The starting design is a nanobody set against a Zn-ribbon domain-containing OB-fold protein from Nocardiaceae. Nothing here is measured: every structure and outcome is a computed prediction. Residues are numbered sequentially along each chain, not by an antibody scheme.

Target: MATVRQPDRRLVGEDWYRQTAAGIELLVSDCNTCGRRWFPPRRACSSCASTDLTRTHTGARGIAYASSKVHVGGAPWPKEYVLSYIDIDGVRVLMHTDSDQALAPDTPVTVALGHIGTDGTTELWSYTAHPVSNDVESPEVTS

Starting nanobody: EVQLVESGGGVVQPGGSLRLSCVASRITSRGYDMAWYRQTPGNQRDWLATIYRSGSITYADSVKGRFTVSRDNAKNTVYLQMNSLRPEDTALYYCRDYFPDYWGQGTLVTVSS

Structure prediction before any mutation:
């Protein structure tokens, strides 16, 4: 009788996000003095030097600002993959993207946990962008 | 290209209320992050509040409980409801769009007898 072994899975950057029913929410620092928001979270505002910051979370939805297909991958990354800058609730975050092609600017995405690479036999998982299909709209909106 | 136009400023007595509006033109996506600032002569612009695409709102401590932000996405408009106004609230009020980083021209609020 043969046993089926599951690959080990490792979360990357897990100190910087949380999983929710709506998807992945990024952890951020809000400066209470100048209103700037920072990802990853930090103890001092990089804009005004205030230490009066509050830890909070983004939502799980964003908009592609820029996107590129990478053709020169090396372990642990796939040979080809898509990276995108995603604007999400006041921060611009570079993340792996679940798409065969670079996203057009302004493409809406959901942030969710996704497989980004493999190191030996260990799968690497982190926050990833997932483009929203054309038949998915803002909640409670009909044409 | 995004243009922001503030309106609703005026002269009001202490204890009064005003509602400011910020109308954004040529929005390419819904629910951009928008913020309110104010400026007095000779000083830097002070951040007051931000409303994010998700609907989350943050306020500076100086205005919590007196000022409220809301948004009407159908009109591409963000509002600042200012209650219990004080003479020190006299300022030029600006809205700001973080992405792209653009400012309105401002609307003047004067709180005096």

The nanobody gathers around the target's D89–G90 loop. From CDR2, Y52 lies against target R37, D89 and G90, R53 rests on I63, and S54 hydrogen-bonds to D89. CDR1's D33 bonds to the G90 backbone, although this brings it near the like charge of D89. CDR3's F99 covers target D87, G90, V91 and R92, and framework W47 lies over N32, C34 and G35. This design is the first template, the running best against which each variant is compared.

The first variant combines Y52E and R53S, replacing the ring beside the target loop and the arginine on target I63. Predicted affinity relative to the template falls sharply, and no reliable binding arrangement emerges. A glutamate near target D89 may be repelled, and both mutations give up contact surface.

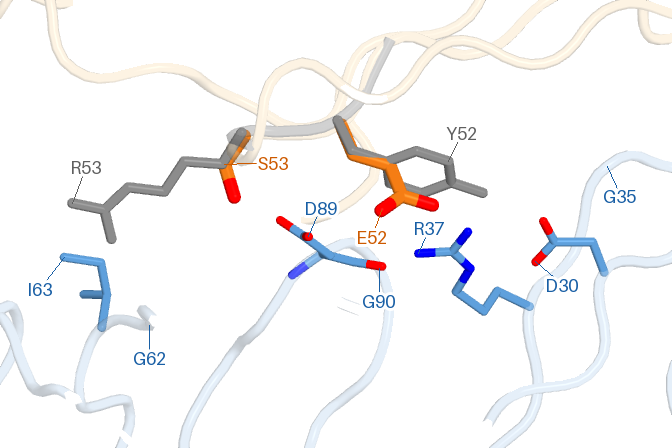
Y52E and R53S laid onto the template's pose near target R37, I63 and D89, with old side chains gray, new ones orange and target residues blue. Dashes in these pictures mark polar contacts in a single prediction; the text counts only contacts that most of the models share.

S54K removes the hydroxyl beside target D89, while F99M replaces the ring over D87, G90, V91 and R92. The pair greatly weakens predicted binding, leaving the placement uncertain. Lysine could in principle pair with D89, but it may be too long here, and methionine lacks a flat face.

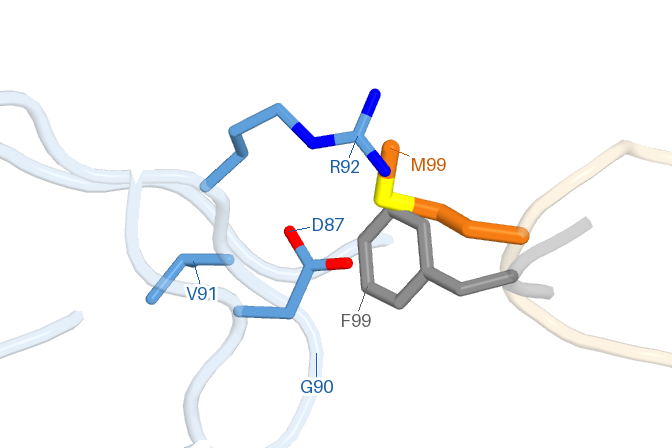
F99M overlaid on the template's pose, with target D87, G90, V91 and R92.

D33H changes the residue bonded to target G90, and T50Y enlarges one that only grazes G35. With these mutations, the modelled interaction is badly undermined, and its geometry is unclear. Any relief of repulsion from target D89 is evidently not enough; tyrosine may crowd G35.

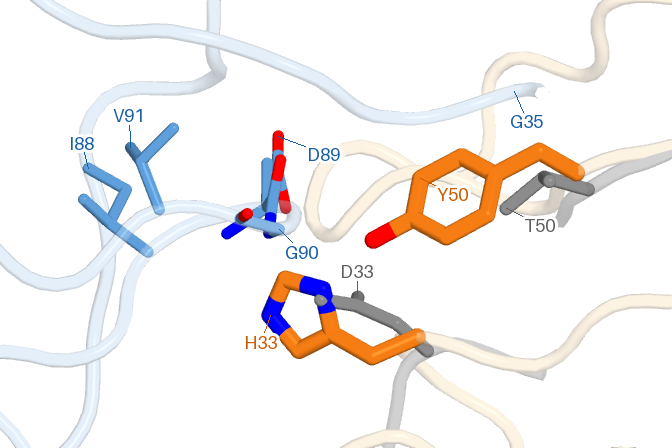
D33H and T50Y superimposed on the template's pose, near target G35, D89 and G90.

S54T adds a methyl group beside target D89, and F99Y adds a hydroxyl to the ring against V91 and R92. For this variant, predicted affinity falls. Conservative as both mutations are, there is no dependable pose from which to read a cause.

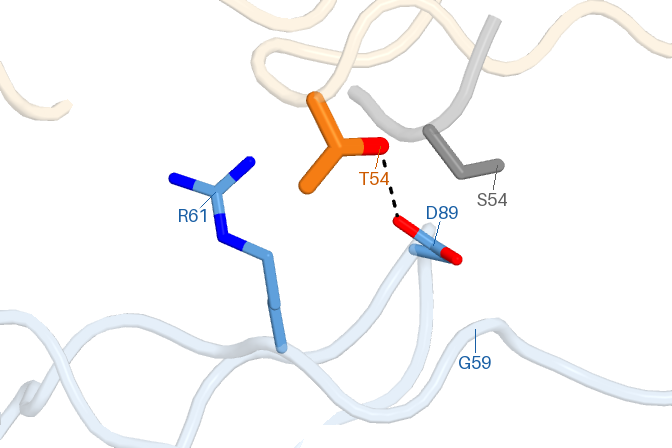
S54T with target G59, R61 and D89.

S29M alters a CDR1 residue with no steady contact, while Y52H and S54K replace two partners of target D89. The trio weakens predicted binding severely, and the nanobody finds no convincing position. Disturbing two contacts with the same loop may be the cost.

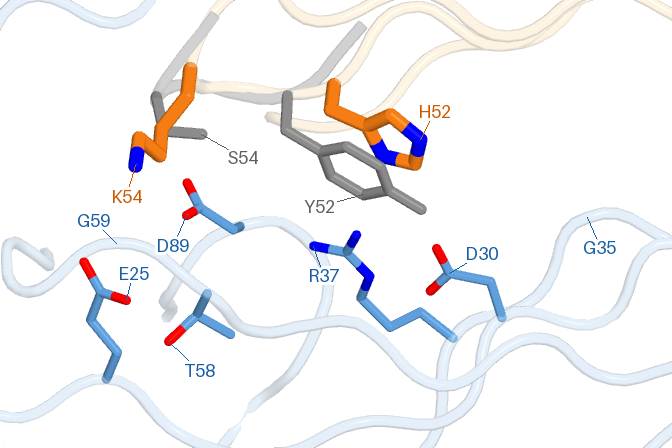
Y52H and S54K with target residues including R37 and D89.

Y52R and F99L replace both aromatic rings flanking target G90. Owing to this pair, the computed interaction is heavily undermined, with no trustworthy arrangement. Glycine leaves backbone exposed for a ring to lie against, which these side chains may do less well; arginine could also be repelled by target R37.

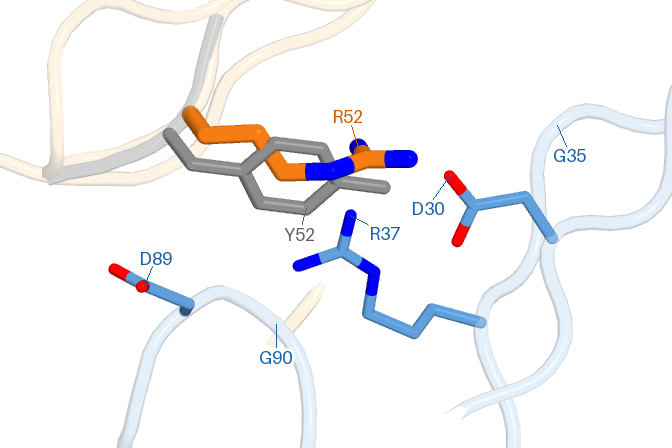
Y52R with target R37, D89 and G90.

S29D puts a charge at a position without steady contact, and T58A trims a residue that brushes target D30. Predicted affinity drops steeply, and the pose becomes unreliable. Such sparse contacts do not explain so large a loss.

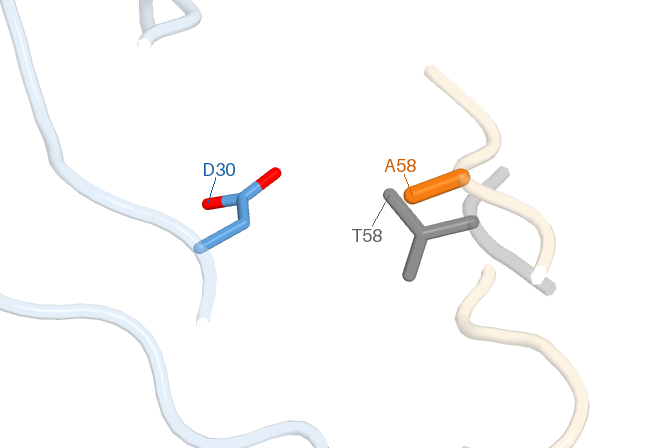
T58A beside target D30.

In CDR1, Y32D replaces a tyrosine with no lasting target contact, and D33I replaces the aspartate against D89 and G90. Together they markedly weaken modelled binding, and no clear placement remains. Isoleucine's side chain cannot hydrogen-bond to G90, and Y32 may help shape CDR1 itself.

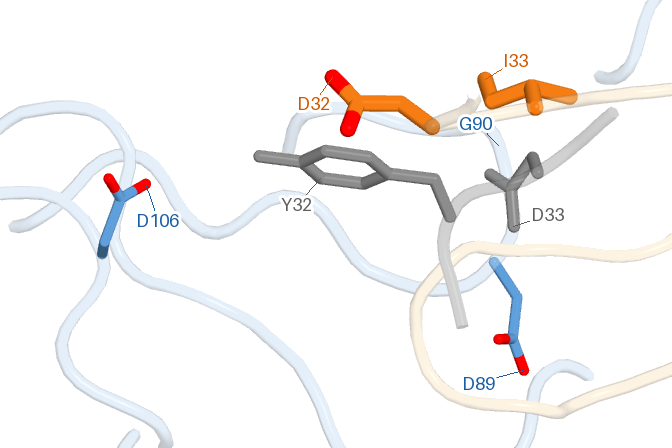
Y32D and D33I with target D89, G90 and D106.

T50I changes the light contact with target G35, Y52F strips the hydroxyl from the ring beside D89, and F99Q replaces the ring over V91. The predicted interaction is strongly undermined, its geometry unresolved. Losing the ring at 99 is a plausible cause, though the three effects cannot be separated.

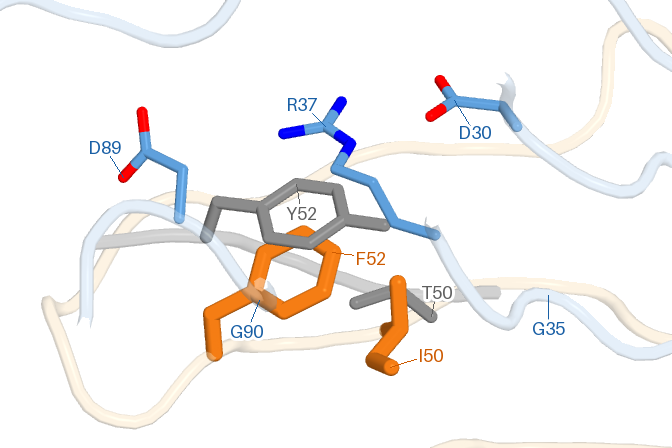
T50I and Y52F near target G35, R37, D89 and G90.

R30Y, at a position with no steady contact, accompanies F99Q, which again removes the ring from target D87, G90, V91 and R92. Predicted affinity falls far below the template's, without a credible pose. The shared F99Q strengthens the suspicion that this patch prefers a ring.

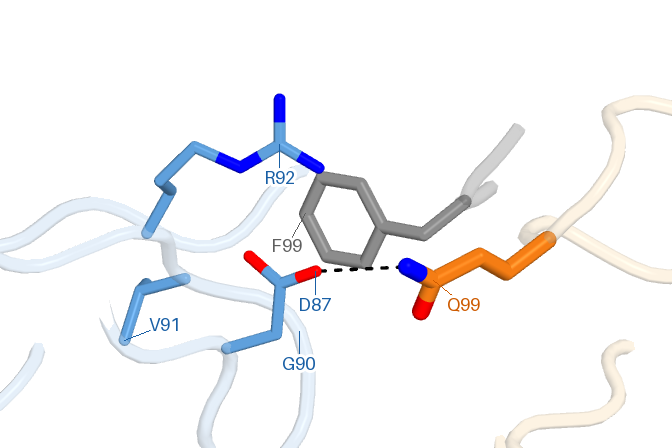
F99Q with target D87, G90, V91 and R92.

S56N changes a CDR2 residue with no steady contact, T58R lengthens the one brushing target D30, and Y98M replaces a CDR3 ring that skims C34, G35 and R36. These mutations greatly improve predicted binding, and the variant becomes the template. N56 hydrogen-bonds to target D89. R58 forms a salt bridge with D30 and bonds to the backbones of C31 and G35, despite the nearby positive R37. M98 lies against target R36 and makes a backbone hydrogen bond with it.

The pose shifts: the nanobody loses D33's bond to G90 and S54's backbone bond to D89, and F99 now only grazes R92. Three new anchors probably outweigh those losses, though none can take sole credit.

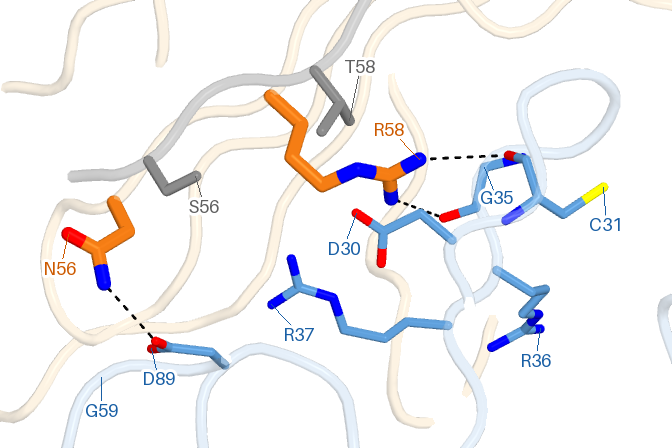
S56N and T58R with target D30, C31, G35, R37 and D89.

On this template, T50Q alters the slight contact with target G35, Y52R replaces the ring against R37, D89 and G90, and F99W enlarges the ring near R92. The modelled interaction is severely undermined, and the placement is again uncertain. Y52R appears in a second large loss, suggesting that arginine suits this spot poorly, but it is never tested alone.

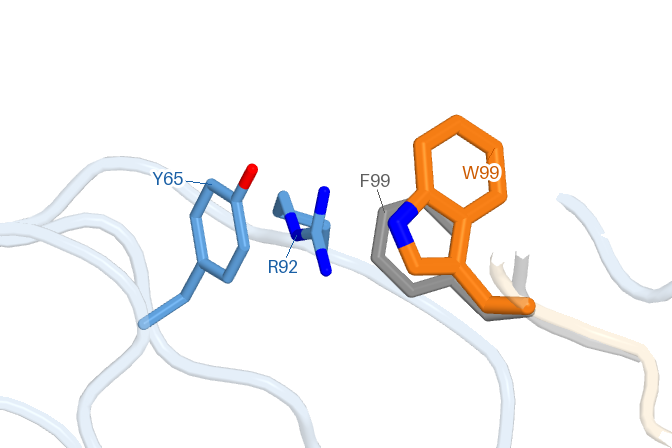
F99W laid onto the template's pose, beside target Y65 and R92.

S54V gives up the remaining hydrogen bond from that serine to target D89, and F99W again enlarges the ring grazing R92. Predicted affinity rises, and both mutations join the template. V54 settles against target R61 and I63, and W99 against R92. Elsewhere, R53 gains a salt bridge to target D106, N56 sits closer against D89, and R58 meets R37 while losing its bond to C31.

With N56 holding D89, position 54 is probably free to offer a nonpolar contact. The result also suggests that tryptophan was not the main trouble in the preceding variant.

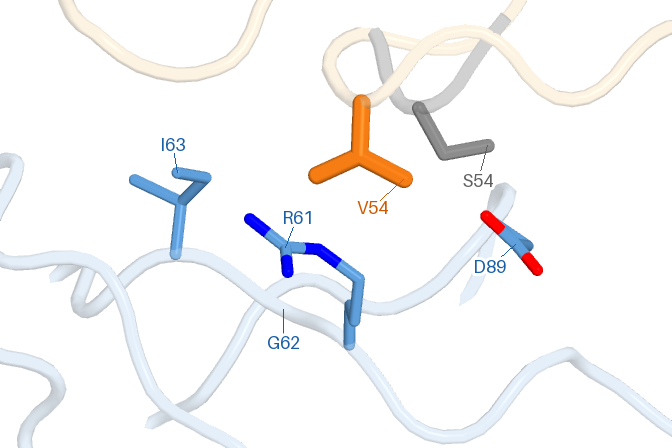
S54V with target R61, G62, I63 and D89.

R53A removes the side chain that rests on target I63 and pairs with D106, while P100D changes a CDR3 residue with no steady contact. The pair improves predicted binding and is carried forward. A53 only grazes I63, V54 leaves it, and D100 finds no lasting partner. W99, however, now spreads across target D87, G90 and V91 as well as R92. Either mutation might let CDR3 seat more fully, and the salt bridge to D106 appears dispensable.

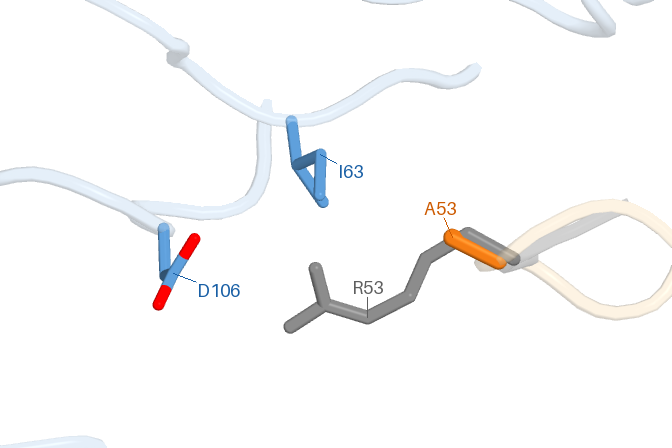
R53A with target I63 and D106.

Y52H swaps the ring against target D89 and G90 for a smaller one, and A53D puts a charge where alanine brushes I63. With these mutations, the predicted interaction is undermined, so the template stands. Yet H52 bonds to the D89 and G90 backbones, D53 rests on I63, the nanobody's R30 pairs with target D106, and D33 regains its bond to G90. Meanwhile R58 loses its close packing with target D30, which may matter more. Extra hydrogen bonds need not make a better interface.

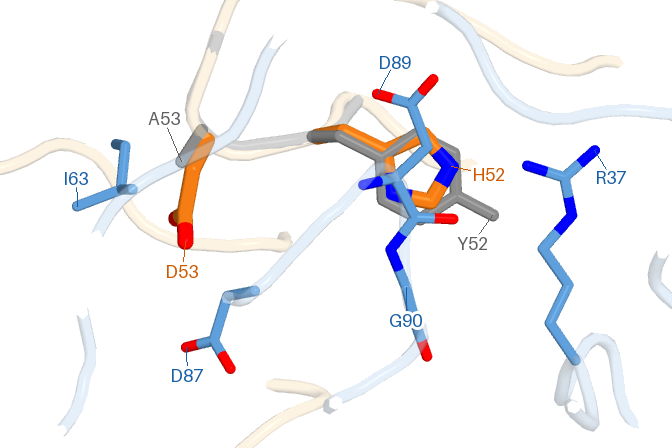
Y52H and A53D with target R37, I63, D89 and G90.

D33H changes a residue now only skimming target G90, and W99Q replaces the ring across D87, G90, V91 and R92. Predicted affinity falls sharply relative to the template. H33 skims G90 just as aspartate did, while Q99 trades the broad contact for hydrogen bonding to D87. The lost ring is the likelier cause, consistent with both earlier glutamine variants.

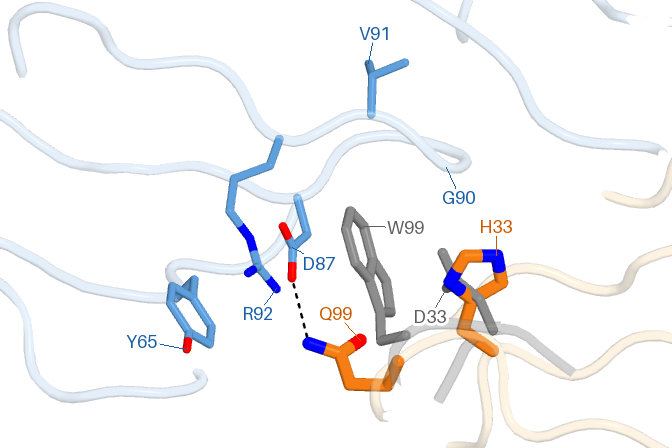
D33H and W99Q with target D87, G90, V91 and R92.

The best design overall carries R53A, S54V, S56N, T58R, Y98M, F99W and P100D. It is predicted to bind far better than the start, with a confidently modelled interface.

Final nanobody: EVQLVESGGGVVQPGGSLRLSCVASRITSRGYDMAWYRQTPGNQRDWLATIYAVGNIRYADSVKGRFTVSRDNAKNTVYLQMNSLRPEDTALYYCRDMWDDYWGQGTLVTVSS

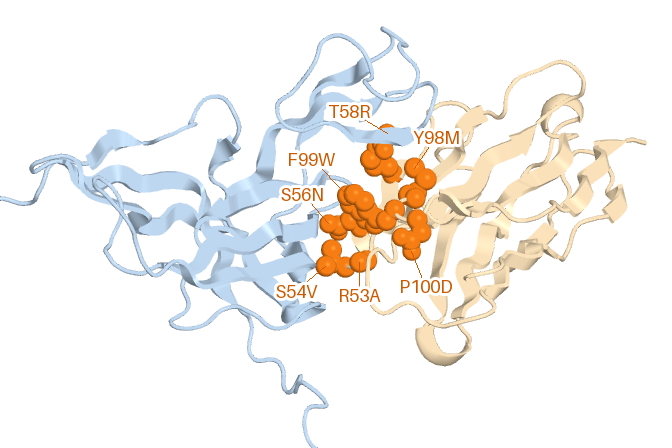
The final complex, with the target pale blue, the nanobody pale orange and side chains that differ from the start as orange spheres.

For this target, the predictions favor a broad aromatic at binder position 99, tryptophan in the final pose, covering target D87, G90, V91 and R92. They favor keeping Y52 against the target's D89–G90 loop, with a neutral hydrogen-bonding partner, N56, for D89 and a compact nonpolar V54 against R61 and G62. Along the neighboring stretch, they favor long, positive R58 reaching target D30 and the G35 backbone, and flexible M98 beside R36, which also pairs with the binder's D101. Framework Y37 and W47 hold target C34, with W47 also covering G35, while CDR1's S29 and R30 reach D106 and Y65. Alanine suffices at 53.

The predictions discourage non-aromatic residues at 99, replacing Y52, lysine at 54 and larger side chains at 50, as well as histidine or isoleucine at 33. Because every mutation is tested in company, these preferences are best read as belonging to the combinations tried.